Client: My target is a BD-FAE-like domain-containing protein from Nevskiaceae: MLRQLATTALIAFAVLGAACSTHLGKPSTPGPARVQTHYERVRDQVFTPADWPKPLLADVYVPEGAGPFPAVLVIHGGGWESGDRDQVKSIAKRLASRGFVAVNVTYRLVPEAIFPAQLQDVQQAVLWTRANAQRFRIDPKRIGAFGYSAGAHLAALLGGIGEAPPLGRPGLAIQAVVGGGTPTDLTRSAGGGLVPRFLGGSVEQKPAAYRDASPINHVSAGDPPVFLYHGGGDSLVSIDHAKDYEKALQAAGVPTELYVLRGRGHIGAFLTDGSAVDAALDFLDRYLRR

The starting design is an 89-residue minibinder: MSLEYLLAMLEELYKDFKGILERESIKNLARALFKGEGKVGDNYVVPLKMKDGSEETMEFDPSLYSEHFDEAMKEWDKYIEEEEKKEKQ

Predicted starting complex, target first:
């Protein structure tokens, strides 16, 4: 009786879950066996140098065991103007329980700072993660990024730009990208207020910023593998962002997977992301755990 | 977050759950997400009344707190009322 009642309610939310999804580009070969482990959280680590415009913070989730472990930067959303580490702490905890060091970071927000400040902040987090690899038992050659919404945008920029000047530099290459609800072409969103506030103007006023801030303009053959998940009914960030990006990545020979959460919008996909995150963790096992 | 962005997110939330949850439960979810109501330890625990009459609890730890929530709620109430009128026609 109790299980059947819980199953009825679980079915209502499961219609928003794995039963209503499509996973494109999934490899046919089984990946590594899933790891389950305990972890410890080290809070409020300053990852910015003393001369940064302000100190920025990371919470580091370190799995038990000898390591070294792959690491994943975890990057919150909120339209580049809101949000914090709490938004994505469940993703960080799930990464750590699967044997990844999760580095859950802050970045400067609009209107305090505009693009490229947010990119520079998460790039500094990559360098800090690498510099502190021994301390946190990280393999510095196996670093990924995982974000949702605005955080997915920043994760995709980290992967696509890598070390390439002028926006990238040595030490910034990462080895895998996961993005949920990912803005990939900011010219699609130029009509609202959000993107112009982030980029400092309209697409007519700031064409270089829109080009530089759009992950789809940074696709090249050497880019890291990308896993995208997206609500099929997302009206805040159209699924065309993910579809167009997947197409560009595949044309460049970049391993790419797309997990569509059918019938979910931007918020619903975020709140019911369990199966997509499981698939993303399996993807990270394939590309970061060896 | 700006009032404009918050209102867009509230509209998306309503669209996502209007076929599943009673109106007041959608509002409870919004209060948890954007005002931080219902926090228990590291999580938000939000009781929900489903349209089929059942009652459930959603538990999640993400938060999108906004200082503009009370102002946005007035506009969002109008939006919900207008959408429900359209559905009756």
């Amino acid at each position: 009786m109790l299980r059947q009642l819980a199953t009825t309610a679980l079915i209502a939310f499961a219609v928003l879950g794995a039963a209503c999804s499509t996973h494109l580009g999934k490899p046919s070969t089984p990946g590594p066996a899933r790891v389950q482990t305990h972890y410890e959280r080290v809070r409020d680590q300053v990852f910015t140098p003393a001369d940064w415009p302000k100190p920025l913070l990371a919470d580091v989730y370190v799995p038990e065991g000898a390591g070294p472990f792959p690491a994943v930067l975890v990057i919150h959303g909120g339209g580049w103007e809101s949000g914090d580490r709490d938004q994505v702490k469940s993703i960080a905890k799930r990464l750590a329980s699967r044997g990844f060091v999760a580095v859950n970071v802050t970045y400067r927000l609009v209107p305090e700072a505009i693009f490229p400040a947010q990119l520079q902040d998460v790039q500094q987090a990559v360098l800090w993660t690498r510099a502190n690899a021994q301390r946190f038992r990280i393999d510095p050659k196996r670093i990924g990024a995982f974000g949702y919404s605005a955080g997915a945008h920043l994760a995709a920029l980290l992967g696509g730009i890598g070390e390439a000047p002028p926006l990238g530099r040595p030490g910034l290459a990462i080895q895998a990208v996961v993005g949920g609800g990912t803005p990939t072409d900011l010219t699609r969103s130029a009509g609202g207020g959000l993107v112009p506030r982030f980029l400092g103007g309209s697409v007519e006023q700031k064409p270089a910023a829109y080009r530089d801030a759009s992950p789809i303009n940074h696709v090249s053959a050497g880019d890291p593998p990308v896993f995208l998940y997206h609500g099929g009914g997302d009206s805040l960030v159209s699924i065309d962002h993910a579809k167009d990006y997947e197409k560009a990545l595949q044309a460049a020979g970049v391993p790419t997977e797309l997990y569509v959460l059918r019938g979910r919008g931007h918020i619903g996909a975020f709140l019911t992301d369990g199966s997509a995150v499981d698939a993303a963790l399996d993807f990270l096992d394939r590309y970061l755990r060896r | 977050m700006s009032l404009e962005y918050l209102l867009a997110m509230l509209e998306e939330l309503y669209k996502d759950f209007k076929g599943i949850l009673e109106r007041e439960s959608i509002k409870n979810l919004a209060r948890a997400l954007f005002k931080g109501e219902g926090k228990v330890g590291d999580n938000y625990v939000v009781p929900l009344k489903m349209k089929d009459g059942s009652e459930e609890t959603m538990e999640f730890d993400p938060s999108l707190y906004s200082e503009h929530f009370d102002e946005a709620m007035k506009e969002w109430d109008k939006y919900i009322e207008e959408e429900e009128k359209k559905e009756k026609q």

How does it sit?

Consultant: All structures and outcomes here are predicted, with nothing measured in a lab. The binder's first helix lays Tyr5 against target Gly78, Gly79 and Leu194, while its Glu12 and Asp16 hydrogen-bond to the target backbone around His266. Binder Met9 and Leu13 cover target Ile267, and binder Phe17, Leu33 and Phe60 gather around target Leu271. A later binder loop meets target Gln87, Lys89 and Ser90.

Client: What does Tyr5His/Asp42Leu/Phe60Ser do?

Consultant: This candidate ranks lower than the start. His5 loses the hydrogen bond to target Gly79, Leu42 gives up the salt bridge to target Lys93, and Ser60 leaves target Leu271. The binder also shifts, and no single substitution can be blamed.

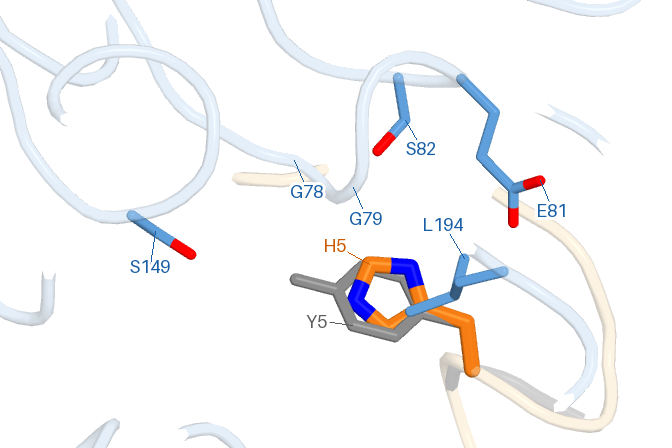
Tyr5His near target Gly78, Gly79 and Leu194, with the old side chain gray, the new one orange and target residues blue. Only one of the repeated predictions is pictured each time, with dashes for its possible hydrogen bonds; only those that persist from model to model count as bonds in the text.

Client: And Glu12Tyr/Glu56Tyr/Asp61Met?

Consultant: The calculation disfavors it, so the start remains the running best. Tyr12 loses glutamate's hydrogen bonds to target Ser235 and His266, Met61 loses those to target Ser90, and Tyr56 trades target Ala9 for Val15. The missing polar contacts are a plausible cause.

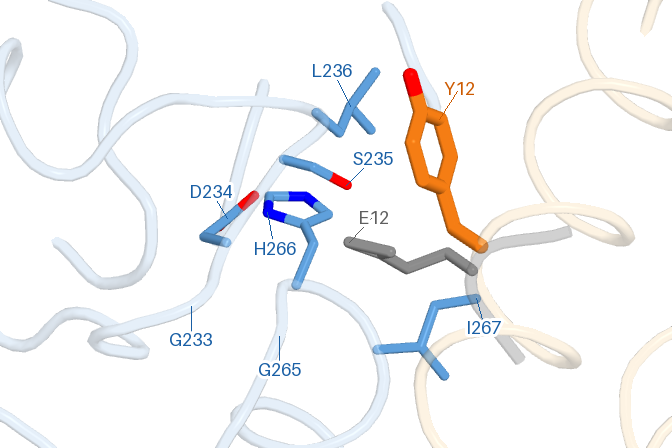
Glu12Tyr beside target Ser235, Leu236 and His266.

Client: What about Glu12Asp?

Consultant: It ranks higher and becomes the running best. Asp12 keeps the hydrogen bonds to target Ser235 and His266 and adds one to the backbone of Ile267, though target Asp234 is still close. Binder Asp16 also gains a salt bridge with target Arg264. The shorter side chain probably seats its carboxylate better against the backbone NH groups.

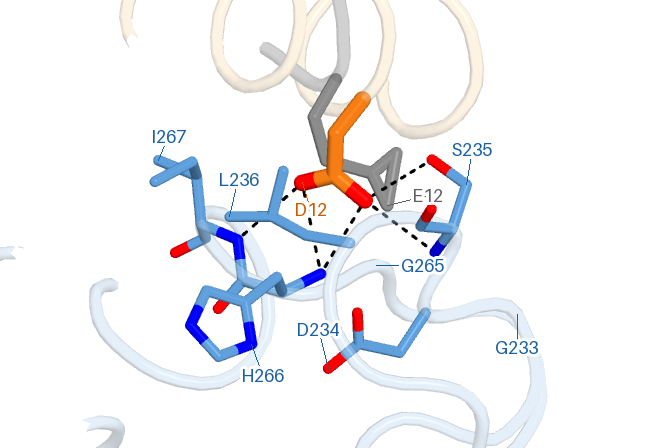
Glu12Asp among target Asp234, Ser235, His266 and Ile267.

Client: How does Phe60His fare?

Consultant: It ranks far lower than the running best. His60 still touches target Leu271, and little changes elsewhere, so the contacts don't explain so large a drop. Perhaps a smaller, more polar ring is a poor partner for leucine.

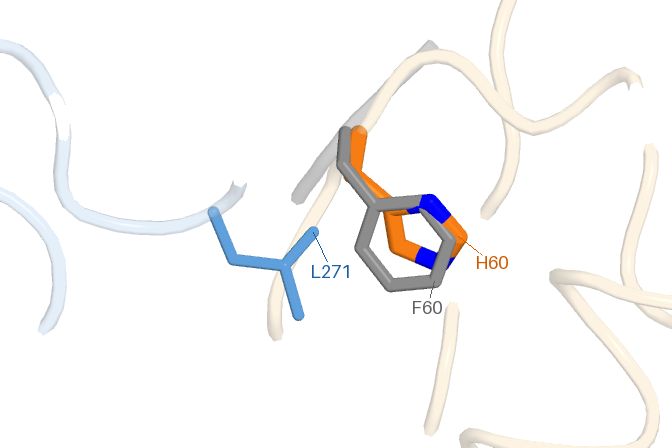
Phe60His next to target Leu271.

Client: And Ala8Tyr, in the first helix?

Consultant: This is expected to be a weaker binder. Alanine only grazes target Leu236, whereas tyrosine rests against it and target Gly191 and Gly192. The added contact brings no benefit, for reasons that are unclear.

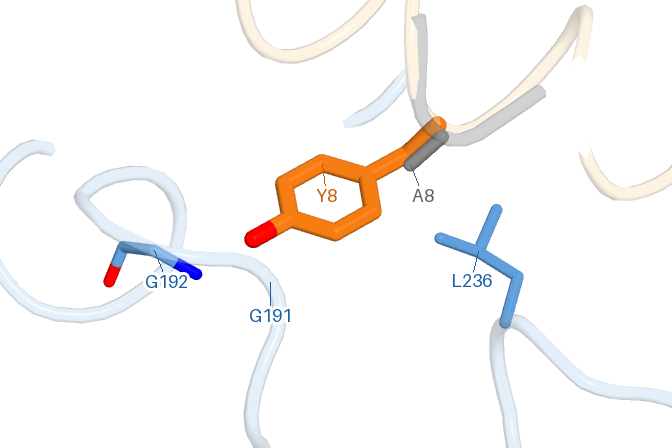
Ala8Tyr with target Gly191, Gly192 and Leu236.

Client: What happens with Ile20Lys/Leu33Phe/Met50Lys?

Consultant: The calculation favors it, and all three join Asp12 in the running best. In a loop, Lys20 gains a hydrogen bond to the backbone of target Gly263, despite the positive Arg264 nearby. In the second helix, Phe33 spans target Ile267, Phe270 and Leu271, where leucine reached only Leu271. Position 50 goes from brushing target Phe13 to brushing Val15. Fuller coverage of the hydrophobic patch may help, but the credit can't be divided.

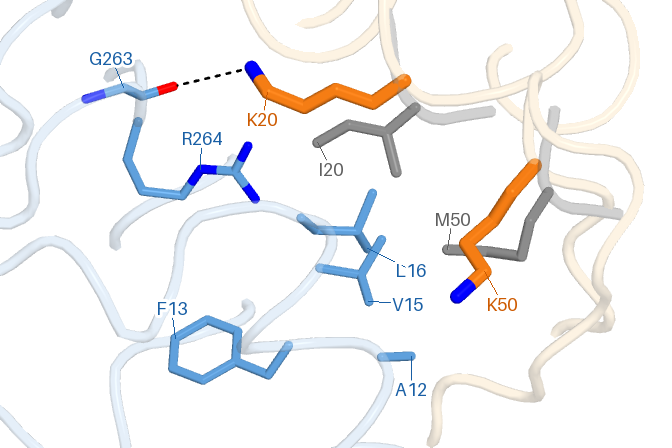
Ile20Lys and Met50Lys with target Phe13, Val15, Gly263 and Arg264.

Client: What does Asp16Glu do on that background?

Consultant: It ranks lower. Glu16 keeps the salt bridge to target Arg264 and the hydrogen bond to Gly265, and adds one to Gly268. However, it no longer nestles against Gly265, and binder Phe17 parts from target Arg264. The extra length may disturb the local fit.

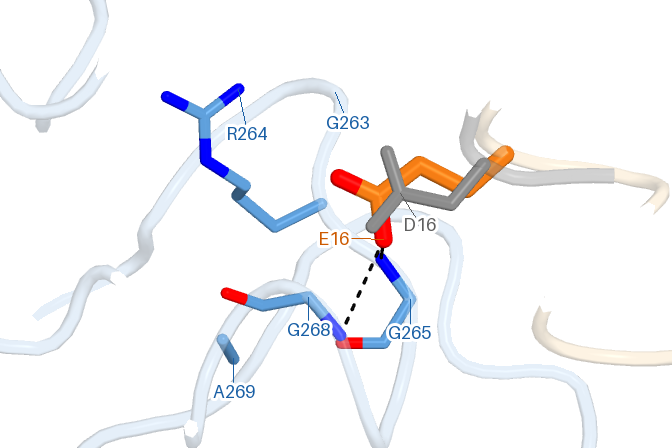
Asp16Glu near target Arg264, Gly265 and Gly268.

Client: And Asp16Thr?

Consultant: That is disfavored too. Threonine still hydrogen-bonds to target Gly265 but, being neutral, cannot form the salt bridge with Arg264, which likely contributes. Binder Phe17 and Leu21 also lose touch with target Arg264 and Leu16, respectively.

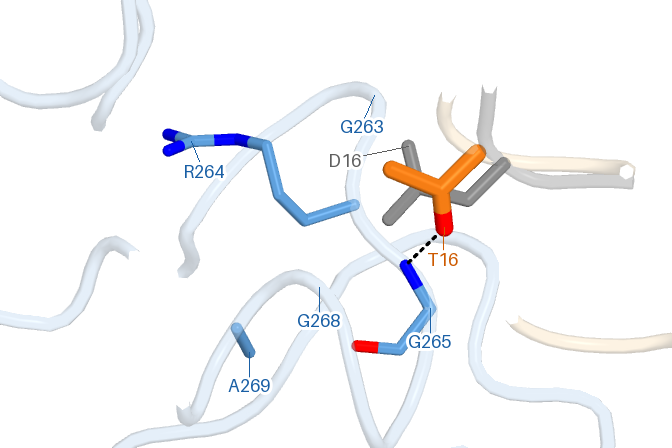
Asp16Thr beside target Arg264 and Gly265.

Client: How about Lys50Phe, on the first strand?

Consultant: A much weaker binder is predicted. Lysine only skims target Val15, and phenylalanine finds no stable partner. The binder shifts, its Asp12 losing the hydrogen bond to target Ser235's backbone and its Asp16 the salt bridge to target Arg264. The harm therefore seems indirect.

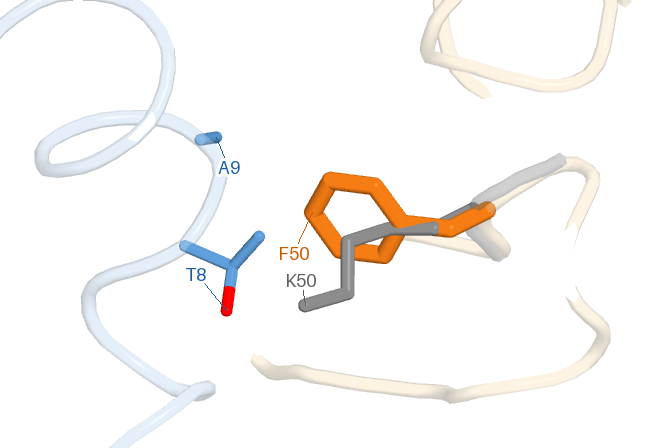
Lys50Phe near target Thr8 and Ala9, with the old binder laid onto the new pose.

Client: What of Lys20Gln/Phe33Met/Met58Gln?

Consultant: It ranks below the running best. Gln20 lacks the hydrogen bond to target Gly263, Met33 misses target Phe270, and Gln58 swaps target Leu271 for Val15. Thinner coverage of the hydrophobic patch could be responsible, though no substitution is isolated.

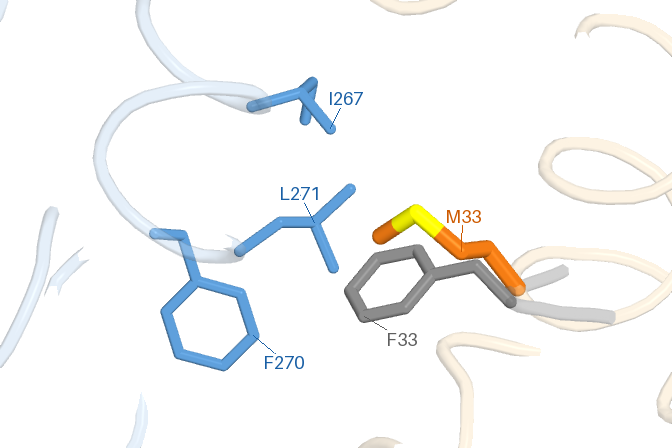
Phe33Met with target Ile267, Phe270 and Leu271.

Client: And Tyr5Phe?

Consultant: It ranks about level, and Tyr5 stays. Phenylalanine loses the hydrogen bond to target Gly79 but lies against the same target residues: Gly78, Gly79, Leu194 and Leu236. That suggests the ring matters more than the hydroxyl.

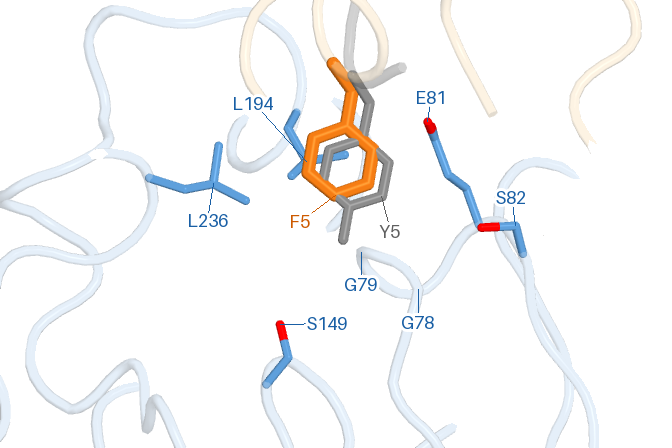
Tyr5Phe among target Gly78, Gly79, Leu194 and Leu236.

Client: What does Glu59Lys do?

Consultant: The ranking is essentially unchanged, so Glu59 is kept. Neither side chain at this second-strand position holds a lasting contact with the target, which probably explains why reversing the charge is tolerated.

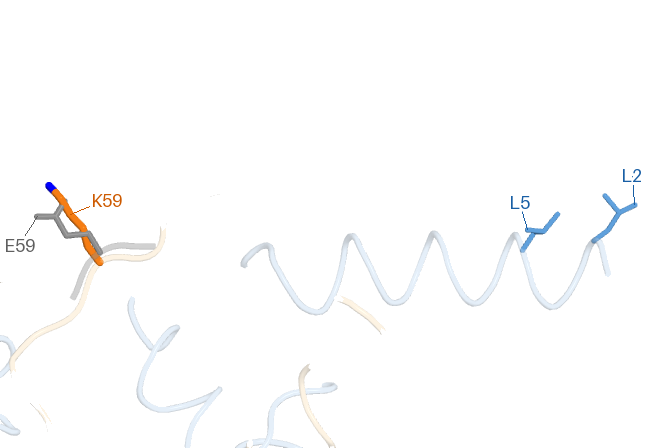
Glu59Lys with target Leu2 and Leu5.

Client: How does Asp16Ser compare?

Consultant: The calculation disfavors it. Serine retains the hydrogen bond to target Gly265, but loses the salt bridge to Arg264 and the packing against both. That hydrogen bond alone appears insufficient.

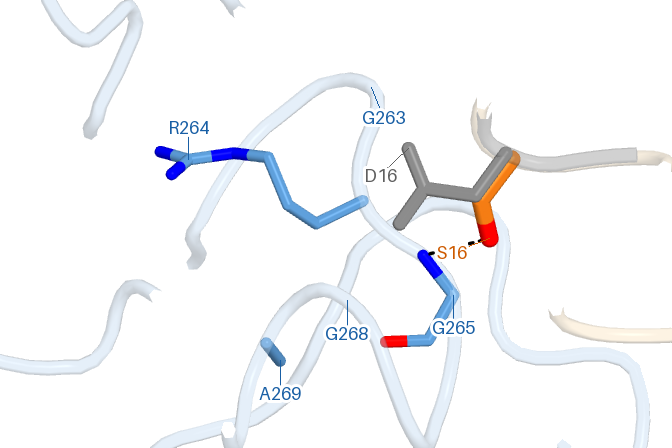
Asp16Ser near target Arg264 and Gly265.

Client: And Met1Tyr/Asp12His/Ser63Leu?

Consultant: This candidate ranks far lower. It can't be placed reliably on the target, so its contacts are unknown. In the running best, Met1 touches target Ser82, Ser63 grazes target Gln87, and Asp12 hydrogen-bonds to target Ser235, His266 and Ile267. Losing that network is a reasonable suspect, but unproven.

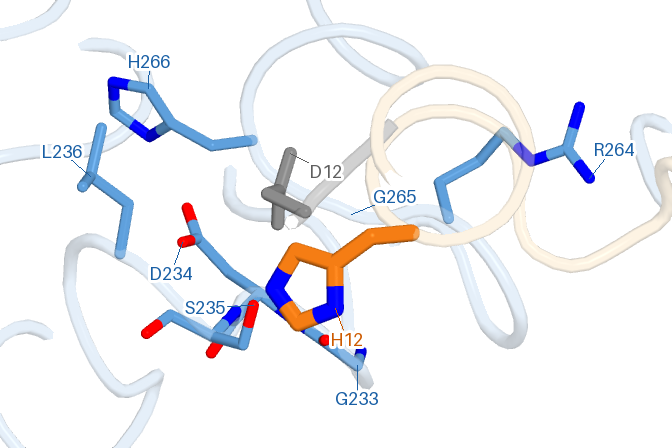
Asp12His near target Ser235 and His266, with the variant laid onto the earlier design's pose.

Client: What about Asp16His?

Consultant: It is strongly disfavored. Histidine still leans on target Arg264, but both the salt bridge and the hydrogen bond to target Gly265 disappear. The other replacements here keep that hydrogen bond, which may explain their smaller penalties.

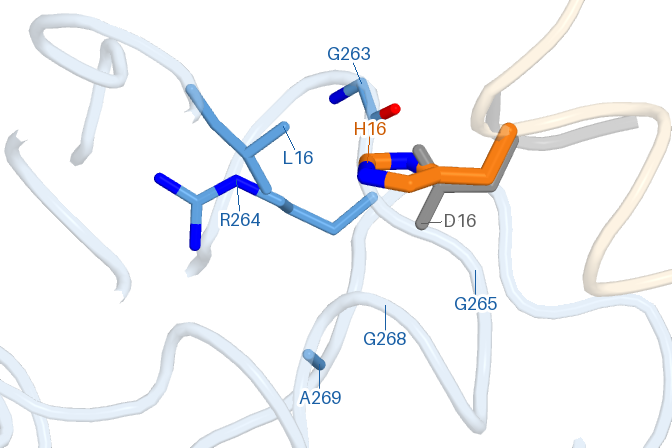
Asp16His with target Arg264, Gly265 and Gly268.

Client: And Pro62Phe?

Consultant: It ranks higher and becomes the running best. In this binder loop, proline touches target Gln87 and Phe270, while phenylalanine lies against Asp86 and Gln87. The broad ring may cover that helix surface better, or removing proline may relax the loop. The contacts don't settle which.

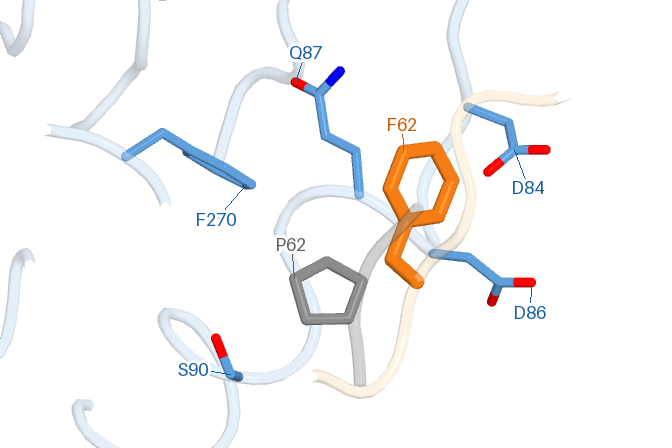
Pro62Phe beside target Asp86, Gln87 and Phe270.

Client: Which design is best overall?

Consultant: The one carrying Glu12Asp/Ile20Lys/Leu33Phe/Met50Lys/Pro62Phe, which ranks far above the start and has a confidently predicted interface. Its sequence is: MSLEYLLAMLEDLYKDFKGKLERESIKNLARAFFKGEGKVGDNYVVPLKKKDGSEETMEFDFSLYSEHFDEAMKEWDKYIEEEEKKEKQ

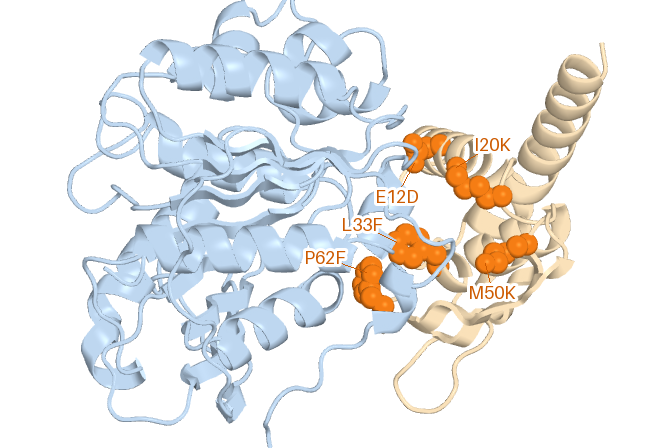
The whole final complex, with the target pale blue, the binder pale orange and side chains that differ from the start as orange spheres.

Client: So what does this target want from a binder?

Consultant: The predictions favor two short acidic side chains on the first helix: Asp12 for the target backbone at Ser235, His266 and Ile267, and Asp16 for target Arg264 and Gly265. Even glutamate ranks lower at both, so reach seems to matter along with charge.

They also favor hydrophobic cover for target Ile267, Phe270 and Leu271, supplied by binder Met9, Leu13, Phe33, Met58 and Phe60, though only position 60 is probed alone. Phe33 is favored as a set with Lys20 and Lys50. Binder position 5 accepts tyrosine or phenylalanine, position 62 prefers phenylalanine to proline, and position 59 tolerates either charge.

On the binder, the calculation argues against serine, threonine and especially histidine at 16, histidine at 60, and large aromatic rings at 8 or 50, even though the side chains they replace hardly touch the target.